# Side-chain swaps in a minibinder against RelE

The target was the addiction module toxin RelE from the Parcubacteria group.

Target sequence: MNMLNVVYYVRSADGISPIKEDLEKIKKDSIKAKIKAAIAHVAERNGRASYVISKNIRGFHFSEIRIKFPRNLYRVLYFIWRDRKLILLHMFVKQEGEETPVKELSAAEKRYADFISHANSY

Starting binder: MKYKRIFKRAYKQLKKEDPAAAEYLKEKYPDYVNGDADEEDPEDILYDLVFYFEISGGAEGIEEDFDDEEDALVALLANAIAYIRRKNQ

Backbone model:
Amino acid sequence: MNMLNVVYYVRSADGISPIKEDLEKIKKDSIKAKIKAAIAHVAERNGRASYVISKNIRGFHFSEIRIKFPRNLYRVLYFIWRDRKLILLHMFVKQEGEETPVKELSAAEKRYADFISHANSY
Amino acid sequence: MKYKRIFKRAYKQLKKEDPAAAEYLKEKYPDYVNGDADEEDPEDILYDLVFYFEISGGAEGIEEDFDDEEDALVALLANAIAYIRRKNQ
């Protein structure tokens, strides 16, 4: 079975992908490469990875890919969609020991709803 | 701490199944096998070891054998240590 197709969420209003822009803004190539490697791995495993790399988020339509560094945890929120798509919704950085900020989950929920409103365009 | 417990469980498993890997784990990470709980919980270290092992293709199927996350992580860590030790020979 082939790996999932990685697809960036785009805003229905302008077709711009805020998560793609956020990813491209990362200055250190090593950070960007590790994030991309984790995403590729999840896509290769058909959306499934060890609990170290990927976890479901209780109460939400999306899961998280976890990319850990000594002081930071990058979280990439994603979900699996039909036709073998891995949809990347939102990325944020969380400090060690902190709970996921409500605003980040709220932003991802808004993007999920926007995705659903124009899902046929993917 | 959850991750210190996972290290100790992986060590106990390896002592039975792969004593050389158990000794490797104890030598490299003595604080998480023998030491008291006076340092950070080793989540970062566990993450890196399992991440390396997993992206190498070695973890396929191990996760599927376990319903419990902690049990899966113990197996993943034990196998990651054995794998890494063999690569470093």

All structures and binding outcomes here were computed, not measured.

## Trial 1: L76V

The predicted effect of L76V on binding was neutral. Leu76, in the binder's sixth helix, only grazed target Ser50, and the shorter valine made no lasting contact, so there was probably little to lose. The starting design remained the parent sequence.

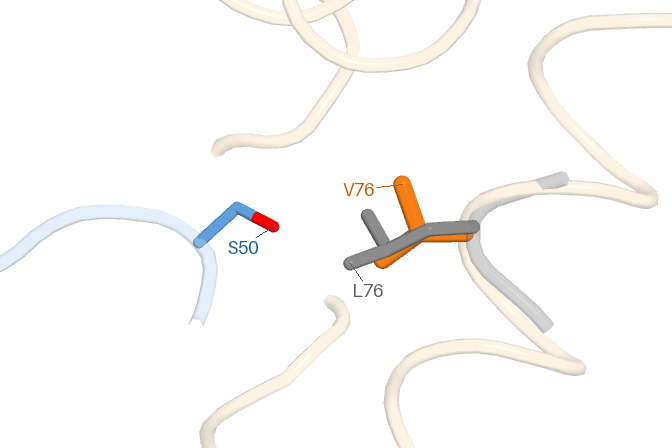
L76V near target Ser50, with the old side chain gray, the new one orange and target residues blue. These views use one predicted model apiece and draw its polar contacts as dashes; the text counts only contacts that most of the models share.

## Trial 2: L25F and Y47D

Predicted binding for the L25F/Y47D variant was weaker than for the parent sequence, and it had no reliable pose. Binder Leu25 had made no steady contact, but Tyr47, in helix 4, had rested against target Val52, Ile67 and Lys68 and hydrogen-bonded to the Arg66 backbone. A small, charged aspartate could hardly replace that ring, although Phe25 may also have disturbed the fold. Neither swap was kept.

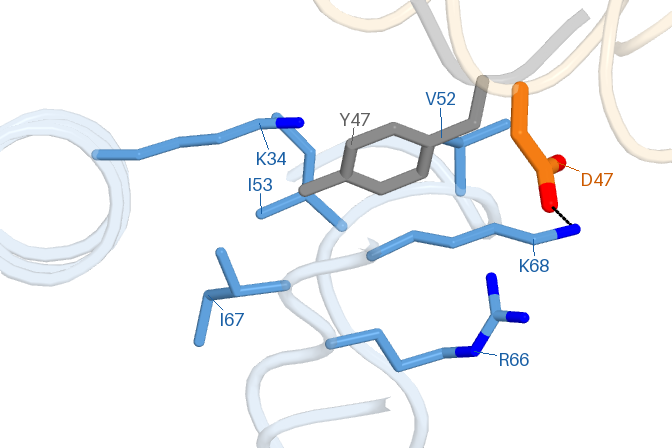
Y47D with target Lys34, Val52, Ile53, Arg66, Ile67 and Lys68.

## Trial 3: A59G and E69M

A59G and E69M, placed in the parent sequence, shifted modelled binding unfavorably and left the pose uncertain. Binder Glu69 had lain against target Tyr51 and formed a salt bridge with Lys55, which methionine cannot make. Ala59 had only brushed target Arg45, but glycine could have loosened helix 5. Either swap might have been responsible, and both were dropped.

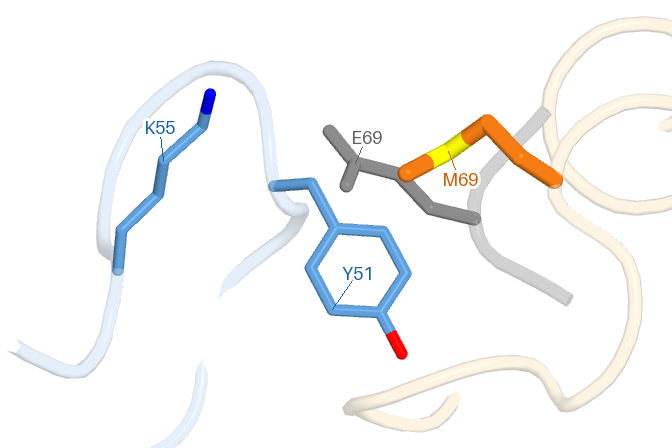
E69M laid onto the earlier design's pose, with target Tyr51 and Lys55.

## Trial 4: E54D

With E54D, the predicted interaction was reinforced. Like the glutamate before it, Asp54 in helix 4 hydrogen-bonded to target His41 and Ser50 and touched Ile53. It added a hydrogen bond from its own backbone to His41 and a salt bridge to target Arg45, while binder Glu63 lost its bridge to that arginine. The shorter acid apparently fitted this polar patch more closely. This variant became the parent sequence.

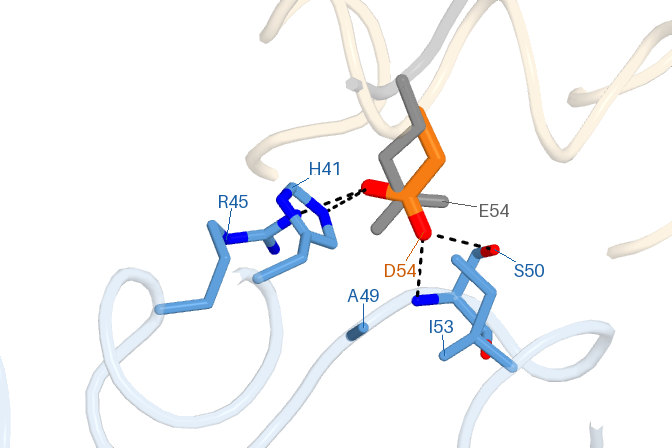
E54D with target His41, Arg45, Ala49, Ser50 and Ile53.

## Trial 5: V50A and D54E

Once the binder acquired V50A and D54E, the complex was predicted to be less stable. Binder Ala50 still touched target Val52, as the valine had. Glu54 lost the Arg45 salt bridge and the backbone-mediated hydrogen bonds with target His41 and Ser50. Undoing the previous swap plausibly explained the drop, though the smaller alanine may have contributed. The pair was discarded.

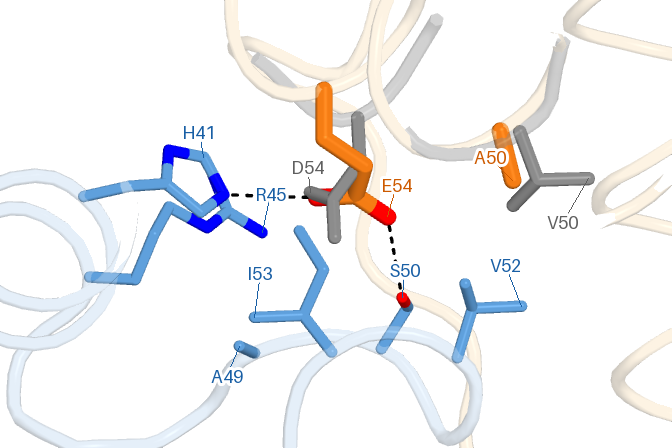
D54E and V50A with target His41, Arg45, Ser50, Val52 and Ile53.

## Trial 6: E60R and L76V

The computed effect of E60R with L76V was positive. Binder Glu60, in helix 5, had leaned on target Arg45. Arg60 instead lay along target Arg48, Ala49 and Tyr51 and hydrogen-bonded to the backbones of Ala49 and Ser54. Arginine's reach and hydrogen-bond donors seemed to suit this loop, despite the like charge of Arg48.

Binder Val76 gave up a contact with target Ser50, and Asp54 lost its Arg45 bridge. The neutral result for L76V in trial 1 pointed toward Arg60 as the cause, but E60R was never tested alone. Both swaps entered the parent sequence.

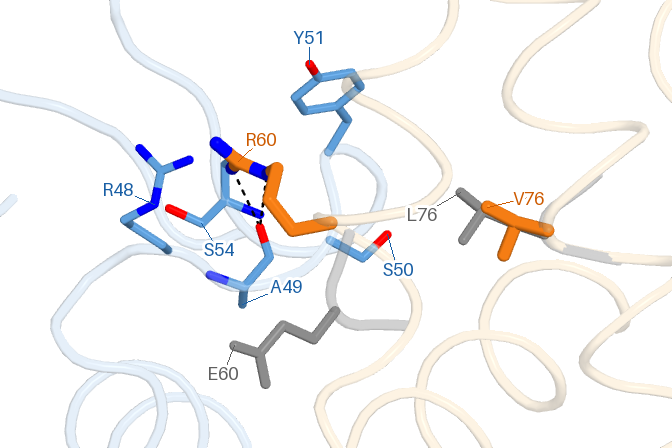
E60R and L76V, with the old binder laid onto the new pose, beside target Arg48, Ala49, Ser50, Tyr51 and Ser54.

## Trial 7: D54E

Predicted binding for the D54E variant was far weaker than for the parent sequence. Glu54 still hydrogen-bonded to target His41 and Ser50, but the backbone-mediated bonds to both disappeared, as did binder Arg60's bond to the target Ala49 backbone. The charge was unchanged, so the extra methylene probably disturbed the local fit. Asp54 stayed.

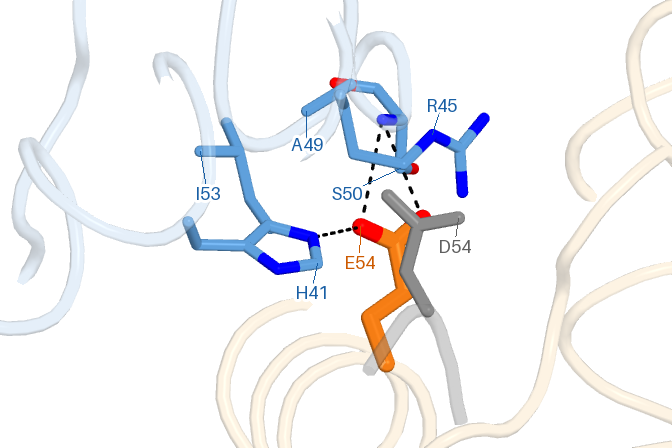
D54E with target His41, Arg45, Ala49, Ser50 and Ile53.

## Trial 8: A59M

Putting A59M into the parent sequence shifted predicted binding sharply for the worse. Binder Ala59 had sat against target Ser50, whereas methionine hardly reached it despite being larger. Binder Tyr47 and Phe51 also lost contact with target Ile53 and His41, respectively. The bulkier side chain may have nudged the binder out of position, and it was not kept.

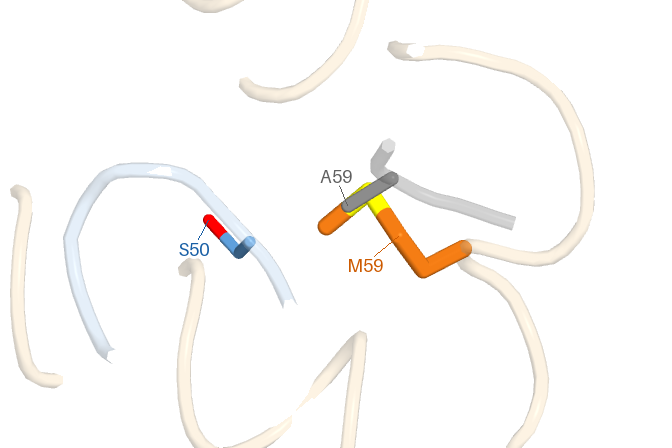
A59M beside target Ser50.

## Trial 9: E63D

E63D badly undermined the modelled interaction. Binder Glu63, in helix 5, had nestled against target Ser50 and Tyr51, hydrogen-bonding to the serine and to the tyrosine's backbone. Aspartate managed only a bond to the Ser50 backbone. Here the shorter acid seemed unable to span the gap, and the parent sequence stood.

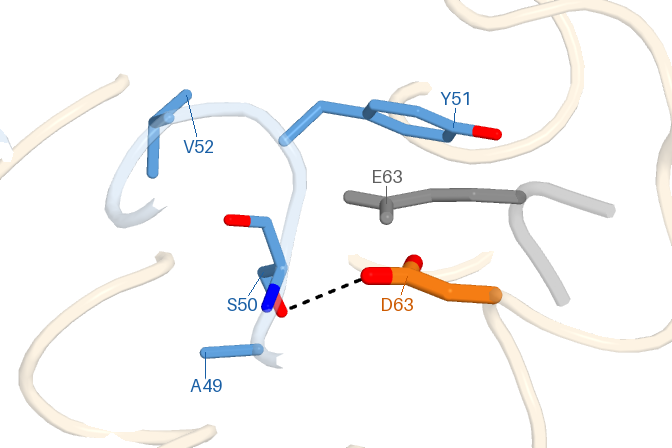
E63D with target Ala49, Ser50, Tyr51 and Val52.

## Trial 10: E63Q

With E63Q in the binder, the complex was expected to be much less stable. Glutamine preserved the packing against target Ser50 and Tyr51 and bonded to the Ala49 and Tyr51 backbones, but lost the hydrogen bond to the Ser50 side chain. Aspartate had lost it too, suggesting that this site needed both glutamate's length and its carboxylate. Glu63 was retained.

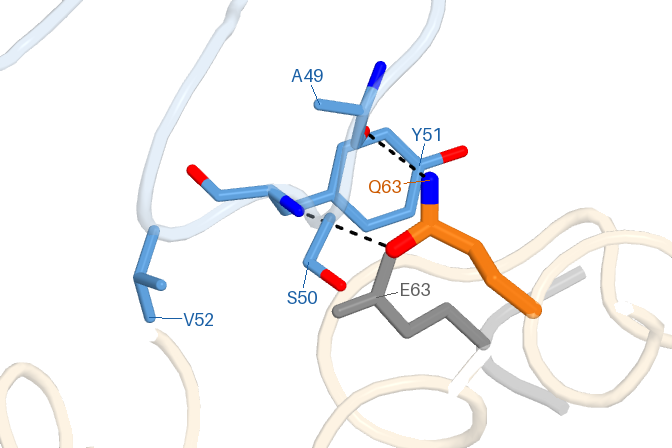
E63Q with target Ala49, Ser50, Tyr51 and Val52.

## Trial 11: D41R and E63W

The predicted effect of D41R with E63W was strongly negative, and no dependable pose emerged. Binder Asp41, in a loop, had formed a salt bridge with target Lys68 while sitting near the like-charged Glu96. Arginine reversed that charge, and tryptophan removed the carboxylate that had bonded to target Ser50. The earlier swaps at position 63 made tryptophan a likely culprit, without clearing arginine. Both were dropped.

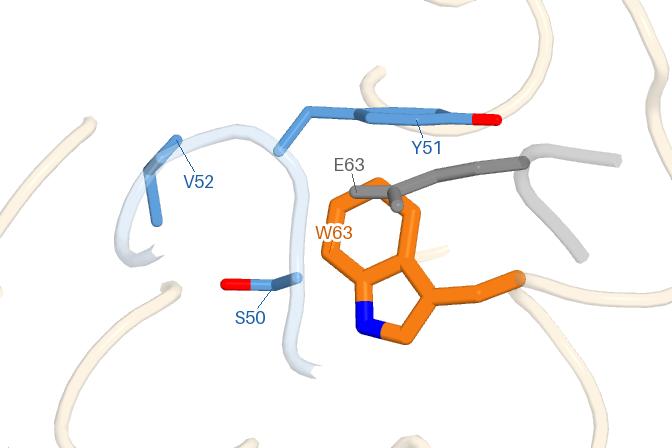
E63W with target Ser50, Tyr51 and Val52.

## Trial 12: D44E

Predicted binding for the D44E variant was stronger than for the parent sequence. Binder Asp44, in helix 4, had touched target Lys68 and Pro70 and formed a salt bridge with Lys68. Glutamate bridged to target Lys34 instead and extended the packing to Phe69. Its added length probably let it cover this stretch while reaching a different lysine. This variant became the parent sequence.

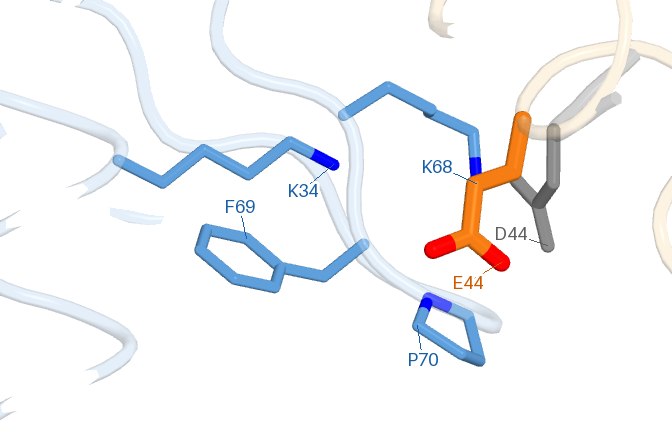
D44E with target Lys34, Lys68, Phe69 and Pro70.

## Trial 13: E40Y

In the parent sequence, E40Y produced a large unfavorable shift in computed binding. Neither residue at this binder loop position made steady contact with the target, so direct contacts did not explain it. The loss of binder Glu44's bridge to target Lys34 hinted at an indirect effect. The swap was discarded.

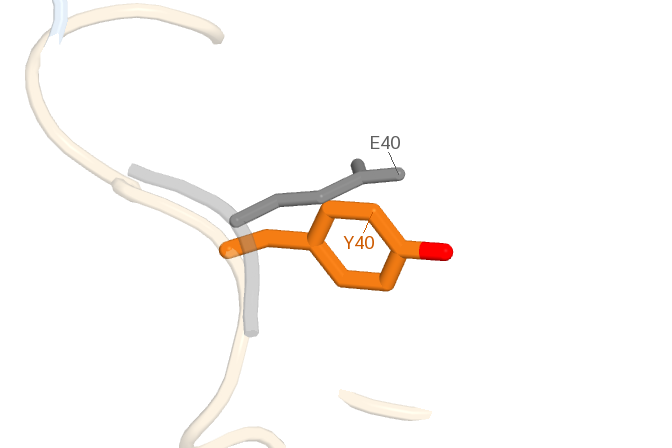
E40Y, with no target residue close enough to be drawn.

## Trial 14: E40Y and I55D

Together, E40Y and I55D severely undermined the predicted interaction, leaving no trustworthy pose. Binder Ile55, in helix 4, had only skimmed target His41. Replacing a hydrophobic residue with a charged one might have unsettled the helix, but E40Y had already caused a large drop alone, so the cost of I55D was unclear. Neither was kept.

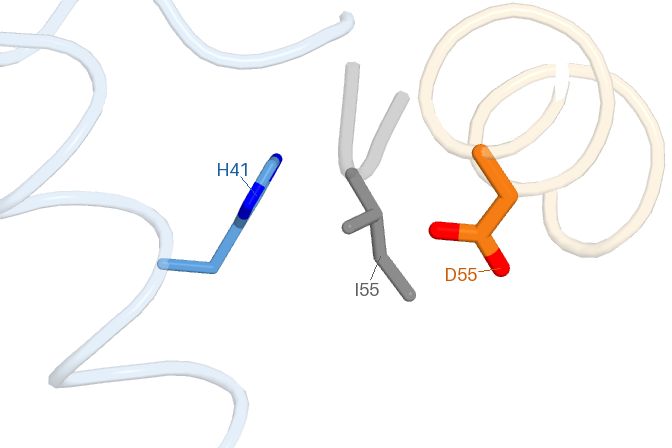
I55D laid onto the earlier design's pose, beside target His41.

## Trial 15: P42A

When the binder took on P42A, the modelled complex was less stable. Neither proline nor alanine had a steady target contact, yet nearby binder Glu44 lost its hold on target Lys34 and Phe69. Proline's rigidity may have helped position the start of helix 4, and Pro42 stayed.

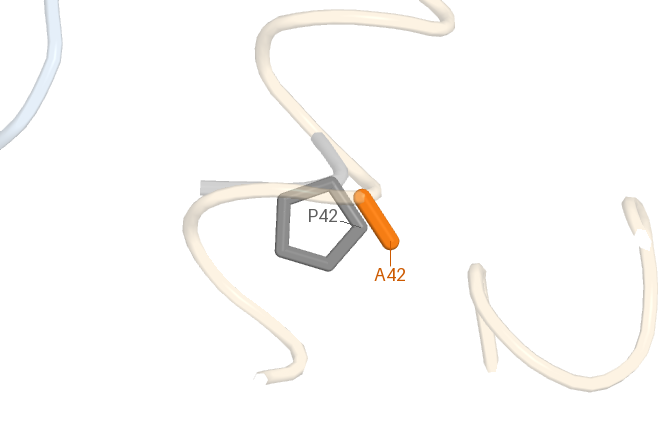
P42A, with no target residue close enough to be drawn.

## Trial 16: E40Y and P42A

The predicted effect of combining E40Y and P42A was negative, though milder than that of E40Y alone. Binder Tyr40 now reached target Glu96, Ala42 still made no steady contact, and Arg60 lost its bond to the target Ala49 backbone. The new contact may have offset some of the cost, but the parent sequence was unchanged.

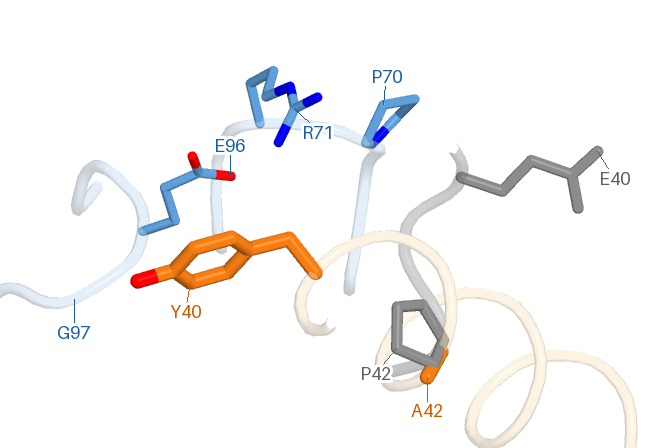
E40Y and P42A, with the old binder laid onto the new pose, beside target Pro70, Arg71, Glu96 and Gly97.

## Trial 17: F51Y

Predicted binding for the F51Y variant was weaker than for the parent sequence. Binder Phe51, in helix 4, had fitted against target Ala37, Ala38, His41 and Ile53. Tyrosine traded the packing against Ala37 for a hydrogen bond to its backbone. That bond may not have repaid the cost of burying a hydroxyl in a largely nonpolar spot, and Phe51 stayed.

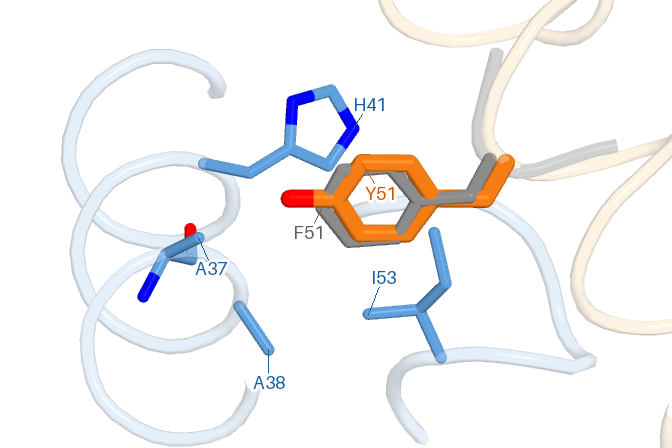
F51Y with target Ala37, Ala38, His41 and Ile53.

## What this target wants from a binder

The best design came from trial 12 and carried D44E, E54D, E60R and L76V. It was predicted to bind far better than the starting binder, with a confidently modelled interface.

Final binder: MKYKRIFKRAYKQLKKEDPAAAEYLKEKYPDYVNGDADEEDPEEILYDLVFYFDISGGARGIEEDFDDEEDALVAVLANAIAYIRRKNQ

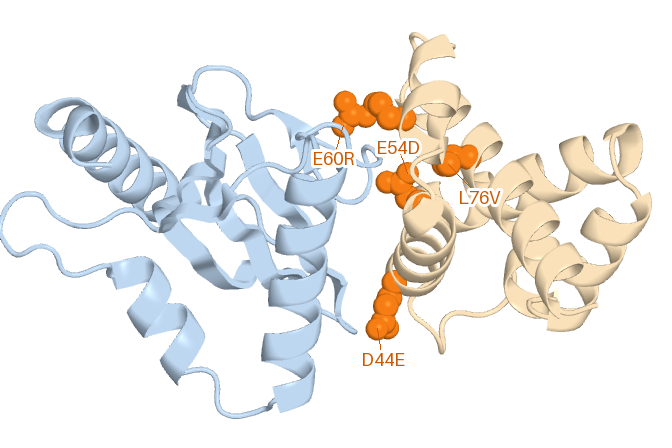
The whole final complex, with the target pale blue, the binder pale orange and side chains that differ from the start as orange spheres.

The predictions favored an aromatic center on binder helix 4, with Tyr47 across target Val52, Ile53 and Arg66 to Lys68, and Phe51 against Ala37, Ala38 and His41. Around it, binder acids met the target's basic residues: Asp41 paired with Lys68, Glu43 with Arg66, Glu44 and Asp48 with Lys34, Glu64 with Arg48, and Glu69 with Lys55.

Acid length mattered, with glutamate favored at binder positions 44 and 63 and aspartate at 54. Along the target loop from Arg48 to Tyr51, the models favored the small binder Ala59 and probably the long, hydrogen-bonding Arg60, while position 76 tolerated leucine or valine.

The predictions argued against bulk at binder position 59, a hydroxyl on the ring at 51, or replacing Glu63 even with a close relative. They also favored keeping binder Glu40 and Pro42, although neither held a steady contact with the target.